Editing a minibinder against a Thermoanaerobaculum chagasin domain

A phenylalanine sat on a loop beside a run of strand residues in the target, the proteinase inhibitor I42 chagasin domain-containing protein of Thermoanaerobaculum. A 77-residue minibinder was modelled against that patch. Every structure and binding verdict here came from computation, not experiment.

Target: MSRKGTLACAFIALLVLGGCGGKKEKSGKTVKLPCSVTWTKTDIVVKPGQKLSLTVRGELRGGQWLFGPEGTAEHPEWARYSLVPEWPHLAVIGKVGEDGDPFLVGKEFSGTTVRGGELYLGINDLDAENNDGSFEVTVVLQ

Starting binder: MRPVITVREMKERLSRYADIEEVKRVLRELIEETEDEDEAAGYRVMLSALESDEEDRLIIGDRELLEAVEERAEAAQ

Structure prediction before any mutation:
């Protein structure tokens, strides 16, 4: 059968296309974010111009209630206990540098930083010690 | 305090002081003048943002550097 080589469709030629220099995905670093602490130092340094990408999984336990990383806006009276009252209470937040201004993370965030510093992750709650659980945050710097 | 802004928001804010091409020129001057490497890198990030058509892309801003650009752009008018 003269077509057997064609069946080998190997096509090794297709394997040659495997040279599509796909960027190796940047391996993400996973950080445990305790929900019972307002700010957690991650020991990850961000440099000016890097794209910071954050993806958050898990749940925060407040008493008998569970909240996701986006927090809650259903209790406006809790805002006086938020670090940033304009954001959902219990939301995941971040800052670059110990003295950096906070930014909202929620379930995911991606942004390019103007200035560098150590990444901090946190919970939008001045009274965080009453919370339980932890989030898992995947941090990718590009 | 809101350090995170979109490229669009940055363009809108800075266009109050000078047209965008003048602001880009100011940024290029600051990049060359500034001795601090982190500050110069920050100005490069802002310049790249103004040159981008990805207007919904988020920037984690810096108040001091943004104000420095605004002051220089206003003074150049």
């Amino acid at each position: 059968m003269s077509r057997k080589g064609t069946l080998a469709c190997a096509f090794i030629a297709l394997l040659v296309l495997g040279g599509c220099g796909g960027k190796k995905e940047k391996s993400g670093k996973t950080v445990k974010l305790p929900c019972s602490v307002t700010w957690t130092k991650t020991d990850i340094v961000v440099k000016p111009g890097q794209k910071l990408s954050l993806t958050v999984r898990g749940e925060l336990r407040g008493g008998q209630w569970l909240f996701g990383p986006e927090g809650t806006a259903e209790h406006p009276e809790w805002a006086r206990y938020s670090l940033v009252p304009e954001w959902p209470h219990l939301a995941v937040i971040g800052k670059v540098g110990e003295d950096g201004d906070p930014f909202l993370v929620g379930k995911e965030f991606s942004g390019t930083t103007v200035r560098g510093g150590e990444l901090y992750l946190g919970i939008n709650d001045l009274d965080a010690e009453n919370n339980d659980g932890s989030f898992e945050v995947t941090v990718v710097l590009q | 305090m809101r350090p995170v802004i979109t490229v669009r928001e940055m363009k809108e804010r800075l266009s109050r002081y000078a047209d965008i091409e003048e602001v880009k020129r100011v940024l290029r001057e600051l990049i060359e003048e500034t001795e601090d490497e982190d500050e110069a890198a920050g100005y490069r990030v802002m310049l790249s943002a103004l040159e981008s058509d990805e207007e919904d892309r988020l920037i984690i801003g810096d108040r001091e550097l943004l104000e420095a650009v605004e002051e220089r752009a206003e003074a150049a008018q």

The binder's second strand paired with the target's backbone at Thr112 and Val114, and its Val4 and Ile60 lay against that loop residue, Phe103, and nearby Phe109. Its third helix reached target Pro48, while its Asp62 and Arg63 formed salt bridges with target Arg115 and Asp101, respectively. Each round edited the best binder so far, called the baseline.

1. With glutamine in place of Glu39 and aspartate in place of Ile60, the computed verdict was strongly detrimental. Glu39 had only grazed target Arg115, whereas Ile60 had nestled against target Phe103, Phe109 and Thr113. No reliable pose emerged. Burying a carboxylate among aromatic rings was the likely cost, though neither edit was tested alone.

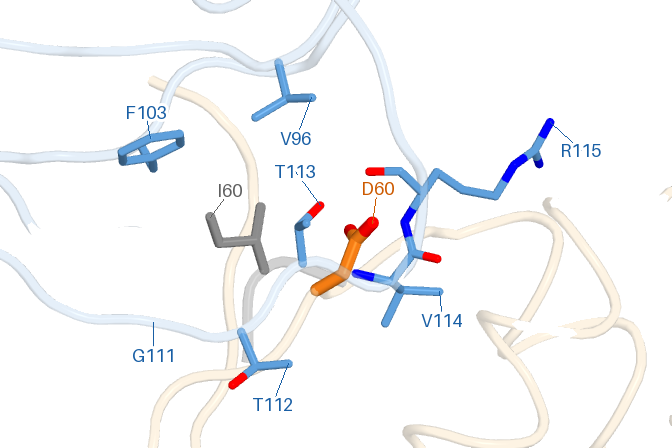
Aspartate (orange) in place of Ile60 (gray), overlaid on the earlier pose, with target residues including Phe103 and Thr113 in blue. In every panel, a dashed line is a polar contact in that particular model; the text counts only contacts that most of the models share.

2. If given tyrosine in place of Leu58 and asparagine in place of Ile60, the binder was predicted to bind far worse. Both original residues had touched target Phe109 and joined the backbone pairing. The variant could not be placed confidently, suggesting that even an uncharged amide, or a bulkier neighbour, suited this greasy patch poorly.

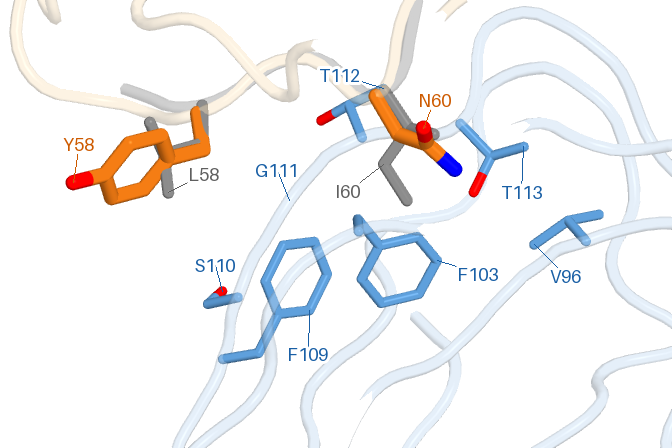
Asparagine in place of Ile60 and tyrosine in place of Leu58, near target Phe103, Phe109 and Thr112.

3. When histidines were introduced in place of both Leu58 and Ile60, predicted binding was greatly weakened. Two aliphatic side chains against target Phe109 had become polar rings, and again no dependable complex formed. Histidine can make the same backbone hydrogen bonds, so the pairing probably needed side-chain packing to support it.

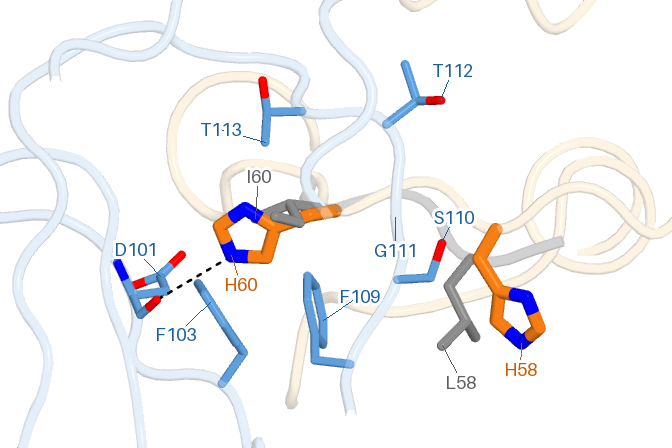
Histidines in place of Leu58 and Ile60, near target Phe103, Phe109 and Thr112.

4. The story with asparagine in place of Val4 and phenylalanine in place of Ala41 was much poorer predicted binding. On the first strand, Asn4 kept target Phe103 but lost Phe109, while Phe41 met target Pro48 as alanine had. Binder Pro3 also left target Pro102, and binder Asp62 left target Val114. Thinner nonpolar cover over the phenylalanines was one plausible cause.

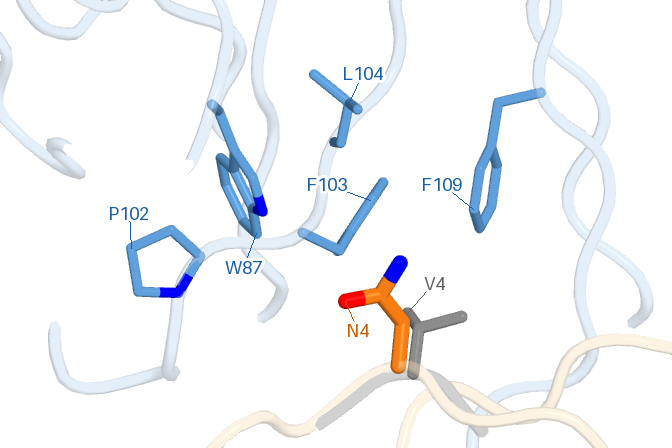
Asparagine in place of Val4, near target Phe103 and Phe109.

5. With arginine in place of Ile59 and lysine in place of Ile60, the modelled binder seemed to bind far less strongly than the baseline. Ile59 had merely brushed target Thr112 and Val114, so the lack of a credible pose pointed more toward position 60. Positive charge appeared no more welcome there than negative.

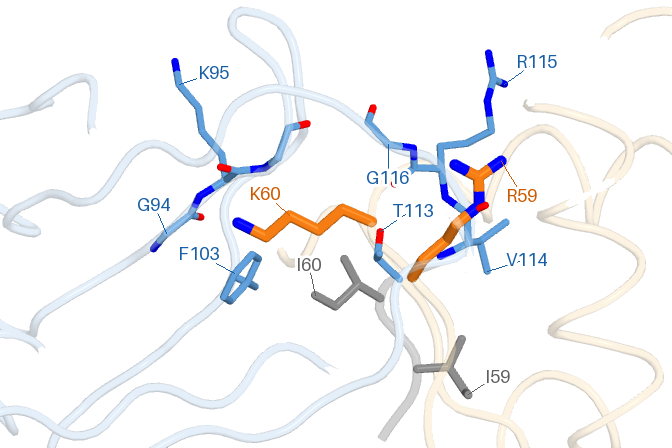
Lysine in place of Ile60 and arginine in place of Ile59, overlaid on the earlier pose near target Phe103 and Val114.

6. Incorporating histidine in place of Leu58 and tyrosine in place of Arg63 sharply reduced predicted affinity. His58 retained the backbone bond to target Thr112 but lost Phe109. On the fourth helix, Tyr63 rested against target Asp101 without the former salt bridge. A new bridge from binder Glu64 to target Arg115 evidently did not compensate.

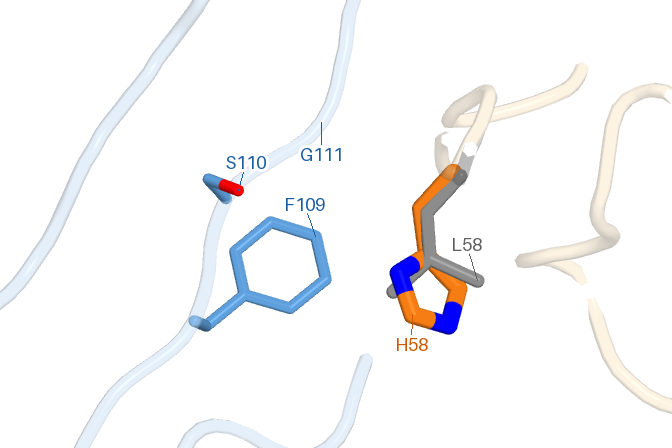
Histidine in place of Leu58, near target Phe109 and Ser110.

7. For phenylalanine in place of Ile59 and glycine in place of Arg63, the computed verdict was detrimental. Phe59 gained packing against target Thr112, but Gly63 scarcely reached target Asp101, and binder Asp62 slipped off target Val114. Glycine may also have loosened the start of the fourth helix.

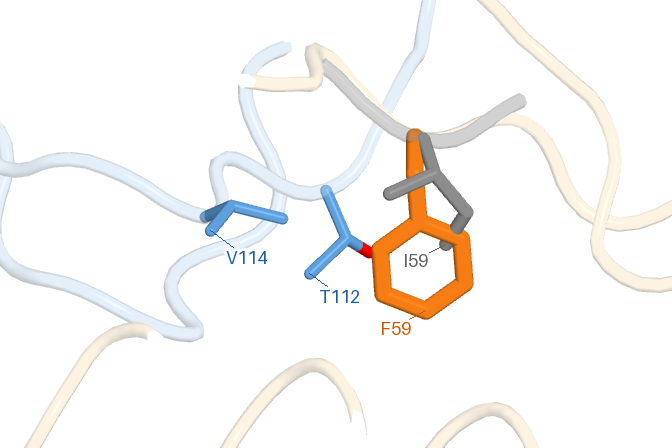
Phenylalanine in place of Ile59, near target Thr112 and Val114.

8. If it carried alanine in place of Asp38 and threonine in place of Glu39, the binder was expected to bind about equally well. On the third helix, position 38 let go of target Pro48, while Thr39 gained a hydrogen bond to target Arg115. These changes either offset each other or mattered little, and the starting design remained the baseline.

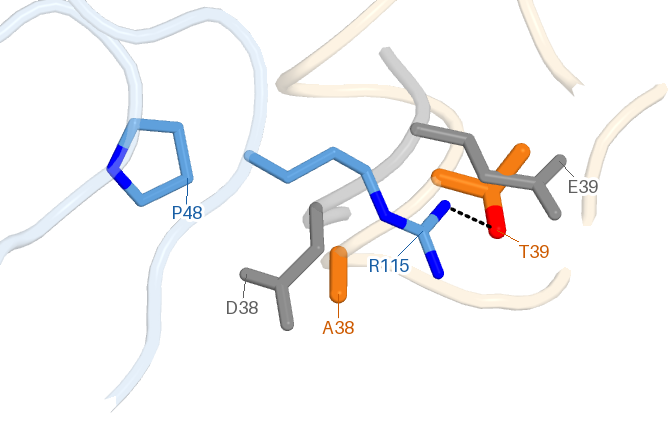
Alanine in place of Asp38 and threonine in place of Glu39, near target Pro48 and Arg115.

9. When tryptophan was introduced in place of Ala41 and tyrosine in place of Arg63, modelled binding weakened. The large indole found no partner beyond target Pro48, which alanine had already reached, and Tyr63 gave up the salt bridge to target Asp101. Either the added bulk or the lost charge could have contributed.

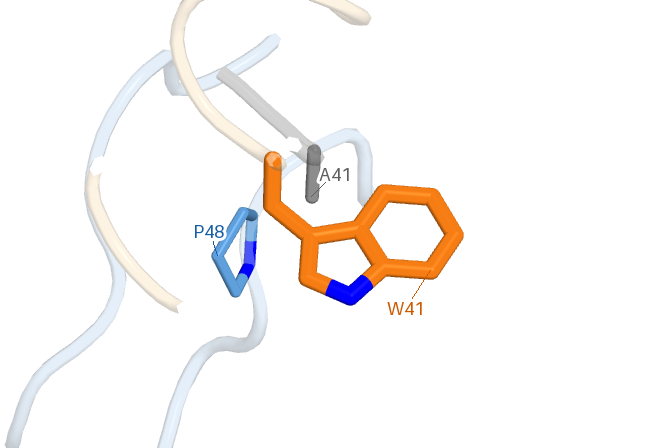
Tryptophan in place of Ala41, beside target Pro48.

10. The upshot of isoleucine in place of Gly61 and alanine in place of Glu74 was better predicted binding, and this became the baseline. Loop position 61 still only skimmed target Val114, and helical position 74 had no lasting contact before or after. Elsewhere, binder Pro3 traded target Pro102 for Phe103, and binder Val45 gained target Pro48 and Gly49. A stiffer loop or steadier helix may have reseated the binder.

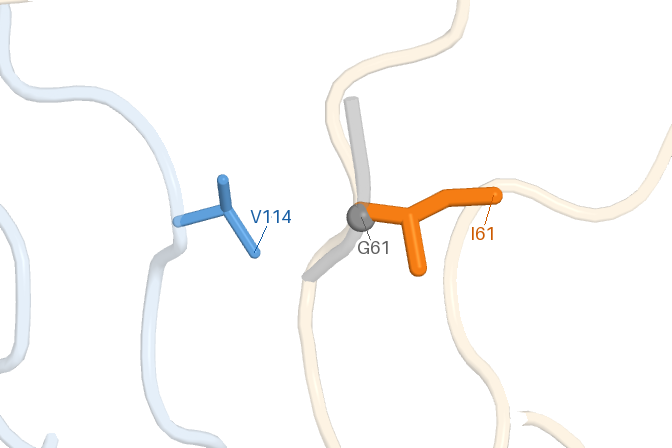
Isoleucine in place of Gly61, near target Val114.

11. With isoleucine in place of Val45 and tyrosine in place of Leu65, computed binding appeared far weaker than the baseline's. Ile45 held target Pro48 and Gly49 but lost Val114, which Tyr65 now touched alongside Arg115. Binder Asp62 also came close to the like-charged target Asp101. The larger side chains perhaps shifted the fit unfavorably, despite some new contacts.

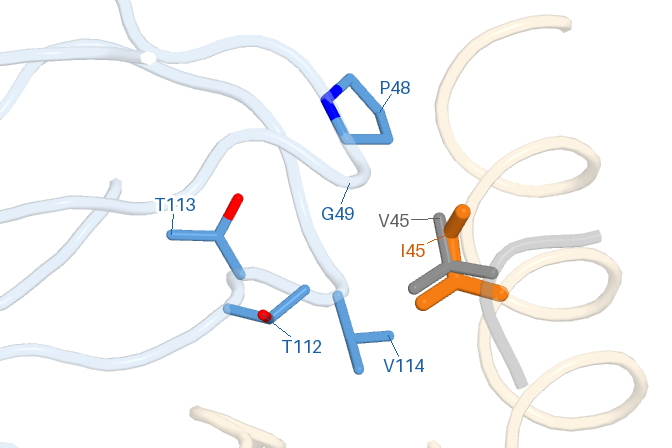
Isoleucine in place of Val45, near target Pro48, Gly49 and Val114.

12. Incorporating serine in place of Ala41 and lysine in place of Arg63 left predicted affinity essentially unaltered, and neither was kept. Ser41 still lay against target Pro48, but Lys63 made no persistent contact. The salt bridge to target Asp101 therefore looked dispensable, so its loss alone was unlikely to explain the earlier setbacks.

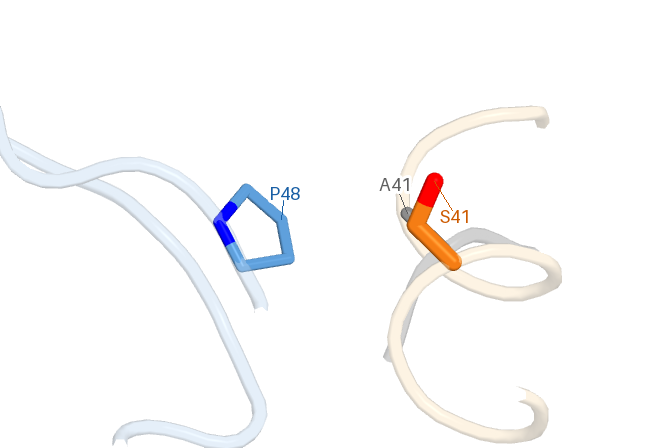
Serine in place of Ala41, beside target Pro48.

13. With proline in place of Ile59 and tryptophan in place of Asp62, the predicted verdict was severely detrimental. Ile59 had made little contact, but Asp62 had leaned on target Val114 and paired with Arg115. No trustworthy pose remained. Proline probably distorted the pairing strand, and tryptophan could not supply the charge.

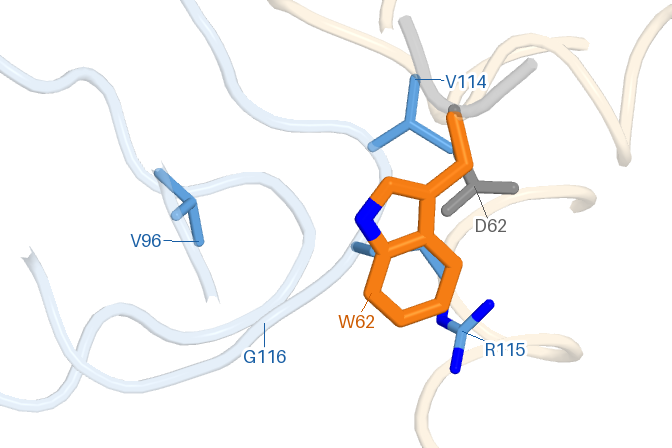
Tryptophan in place of Asp62, overlaid on the earlier pose near target Val114 and Arg115.

14. If given histidine in place of Arg13 and methionine in place of Leu66, the binder was predicted to bind better, and both edits joined the baseline. Neither position, on the first and fourth helices respectively, held the target before or after. Binder Pro3 regained target Pro102, but the contacts otherwise left the gain unexplained.

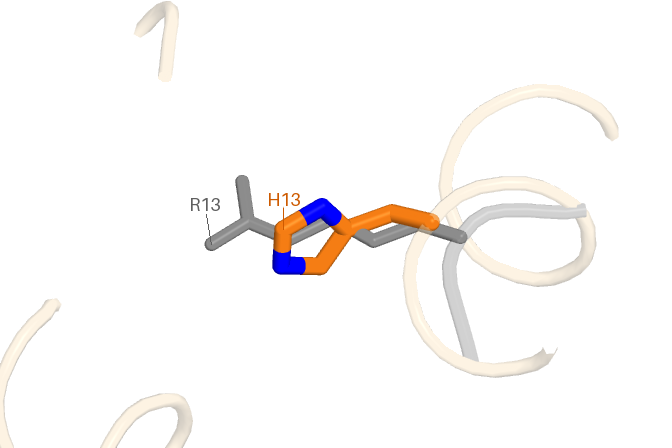
Histidine in place of Arg13, with no target residue near enough to draw.

15. When glutamine was introduced in place of Ile59 and tyrosine in place of Arg63, predicted binding was weakened. Gln59 turned glancing contacts into a hydrogen bond with target Thr112 and packing against Val114. However, Tyr63 touched target Asp101 without a salt bridge, and binder Pro3 lost target Pro102. Removing a strand-favoring isoleucine may have cost more than the new contacts returned.

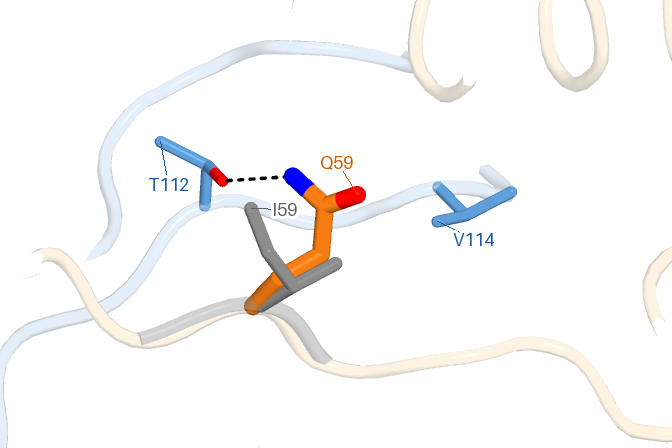
Glutamine in place of Ile59, near target Thr112 and Val114.

16. The story with valine in place of Pro3 and tryptophan in place of Arg57 was far worse predicted binding. Pro3 had covered target Pro102 and Phe103, while Arg57, also in a loop, had hardly touched target Thr112. The variant found no convincing pose, perhaps through losing proline's rigidity or crowding the entrance to the second strand.

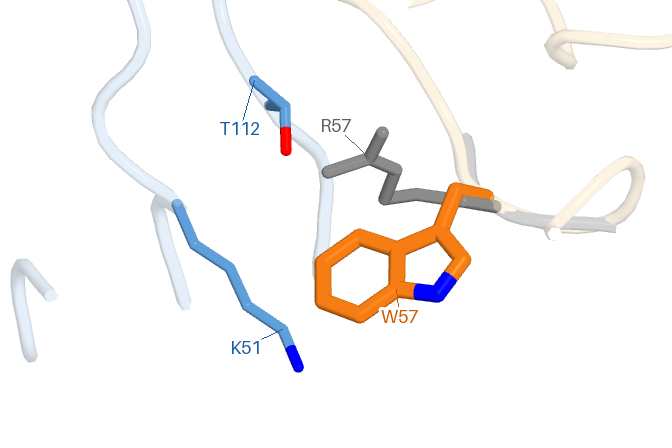
Tryptophan in place of Arg57, overlaid on the earlier pose near target Lys51 and Thr112.

The best design came from round 14 and was predicted to bind far better than the start, with a confidently modelled interface. It carried histidine in place of Arg13, isoleucine in place of Gly61, methionine in place of Leu66 and alanine in place of Glu74.

Final binder: MRPVITVREMKEHLSRYADIEEVKRVLRELIEETEDEDEAAGYRVMLSALESDEEDRLIIIDRELMEAVEERAAAAQ

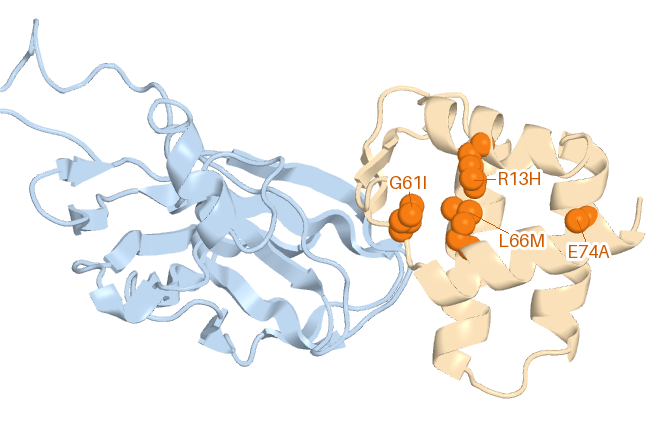
The final complex, with the target pale blue, the binder pale orange and side chains changed from the start as orange spheres.

The predictions favored a binder strand paired with target Thr112 and Val114, with nonpolar Ile60 and Val4 covering target Phe103 and Phe109, and Pro3 and Leu58 retained alongside. Around that centre, they favored a small residue at binder position 41 against target Pro48, binder Val45 and Met46 against target Val114, and binder Leu65 and acidic Asp62 at target Arg115. The binder's Arg63 salt bridge appeared optional, although every variant with tyrosine or glycine there fared worse.

They disfavored polar or charged side chains over the phenylalanines, proline in the pairing strand and extra bulk at binder positions 41, 45, 62 and 65. Because edits came in pairs, each of these preferences remained an inference. The predicted gains came from leaving the central side chains intact and editing positions with little or no direct contact.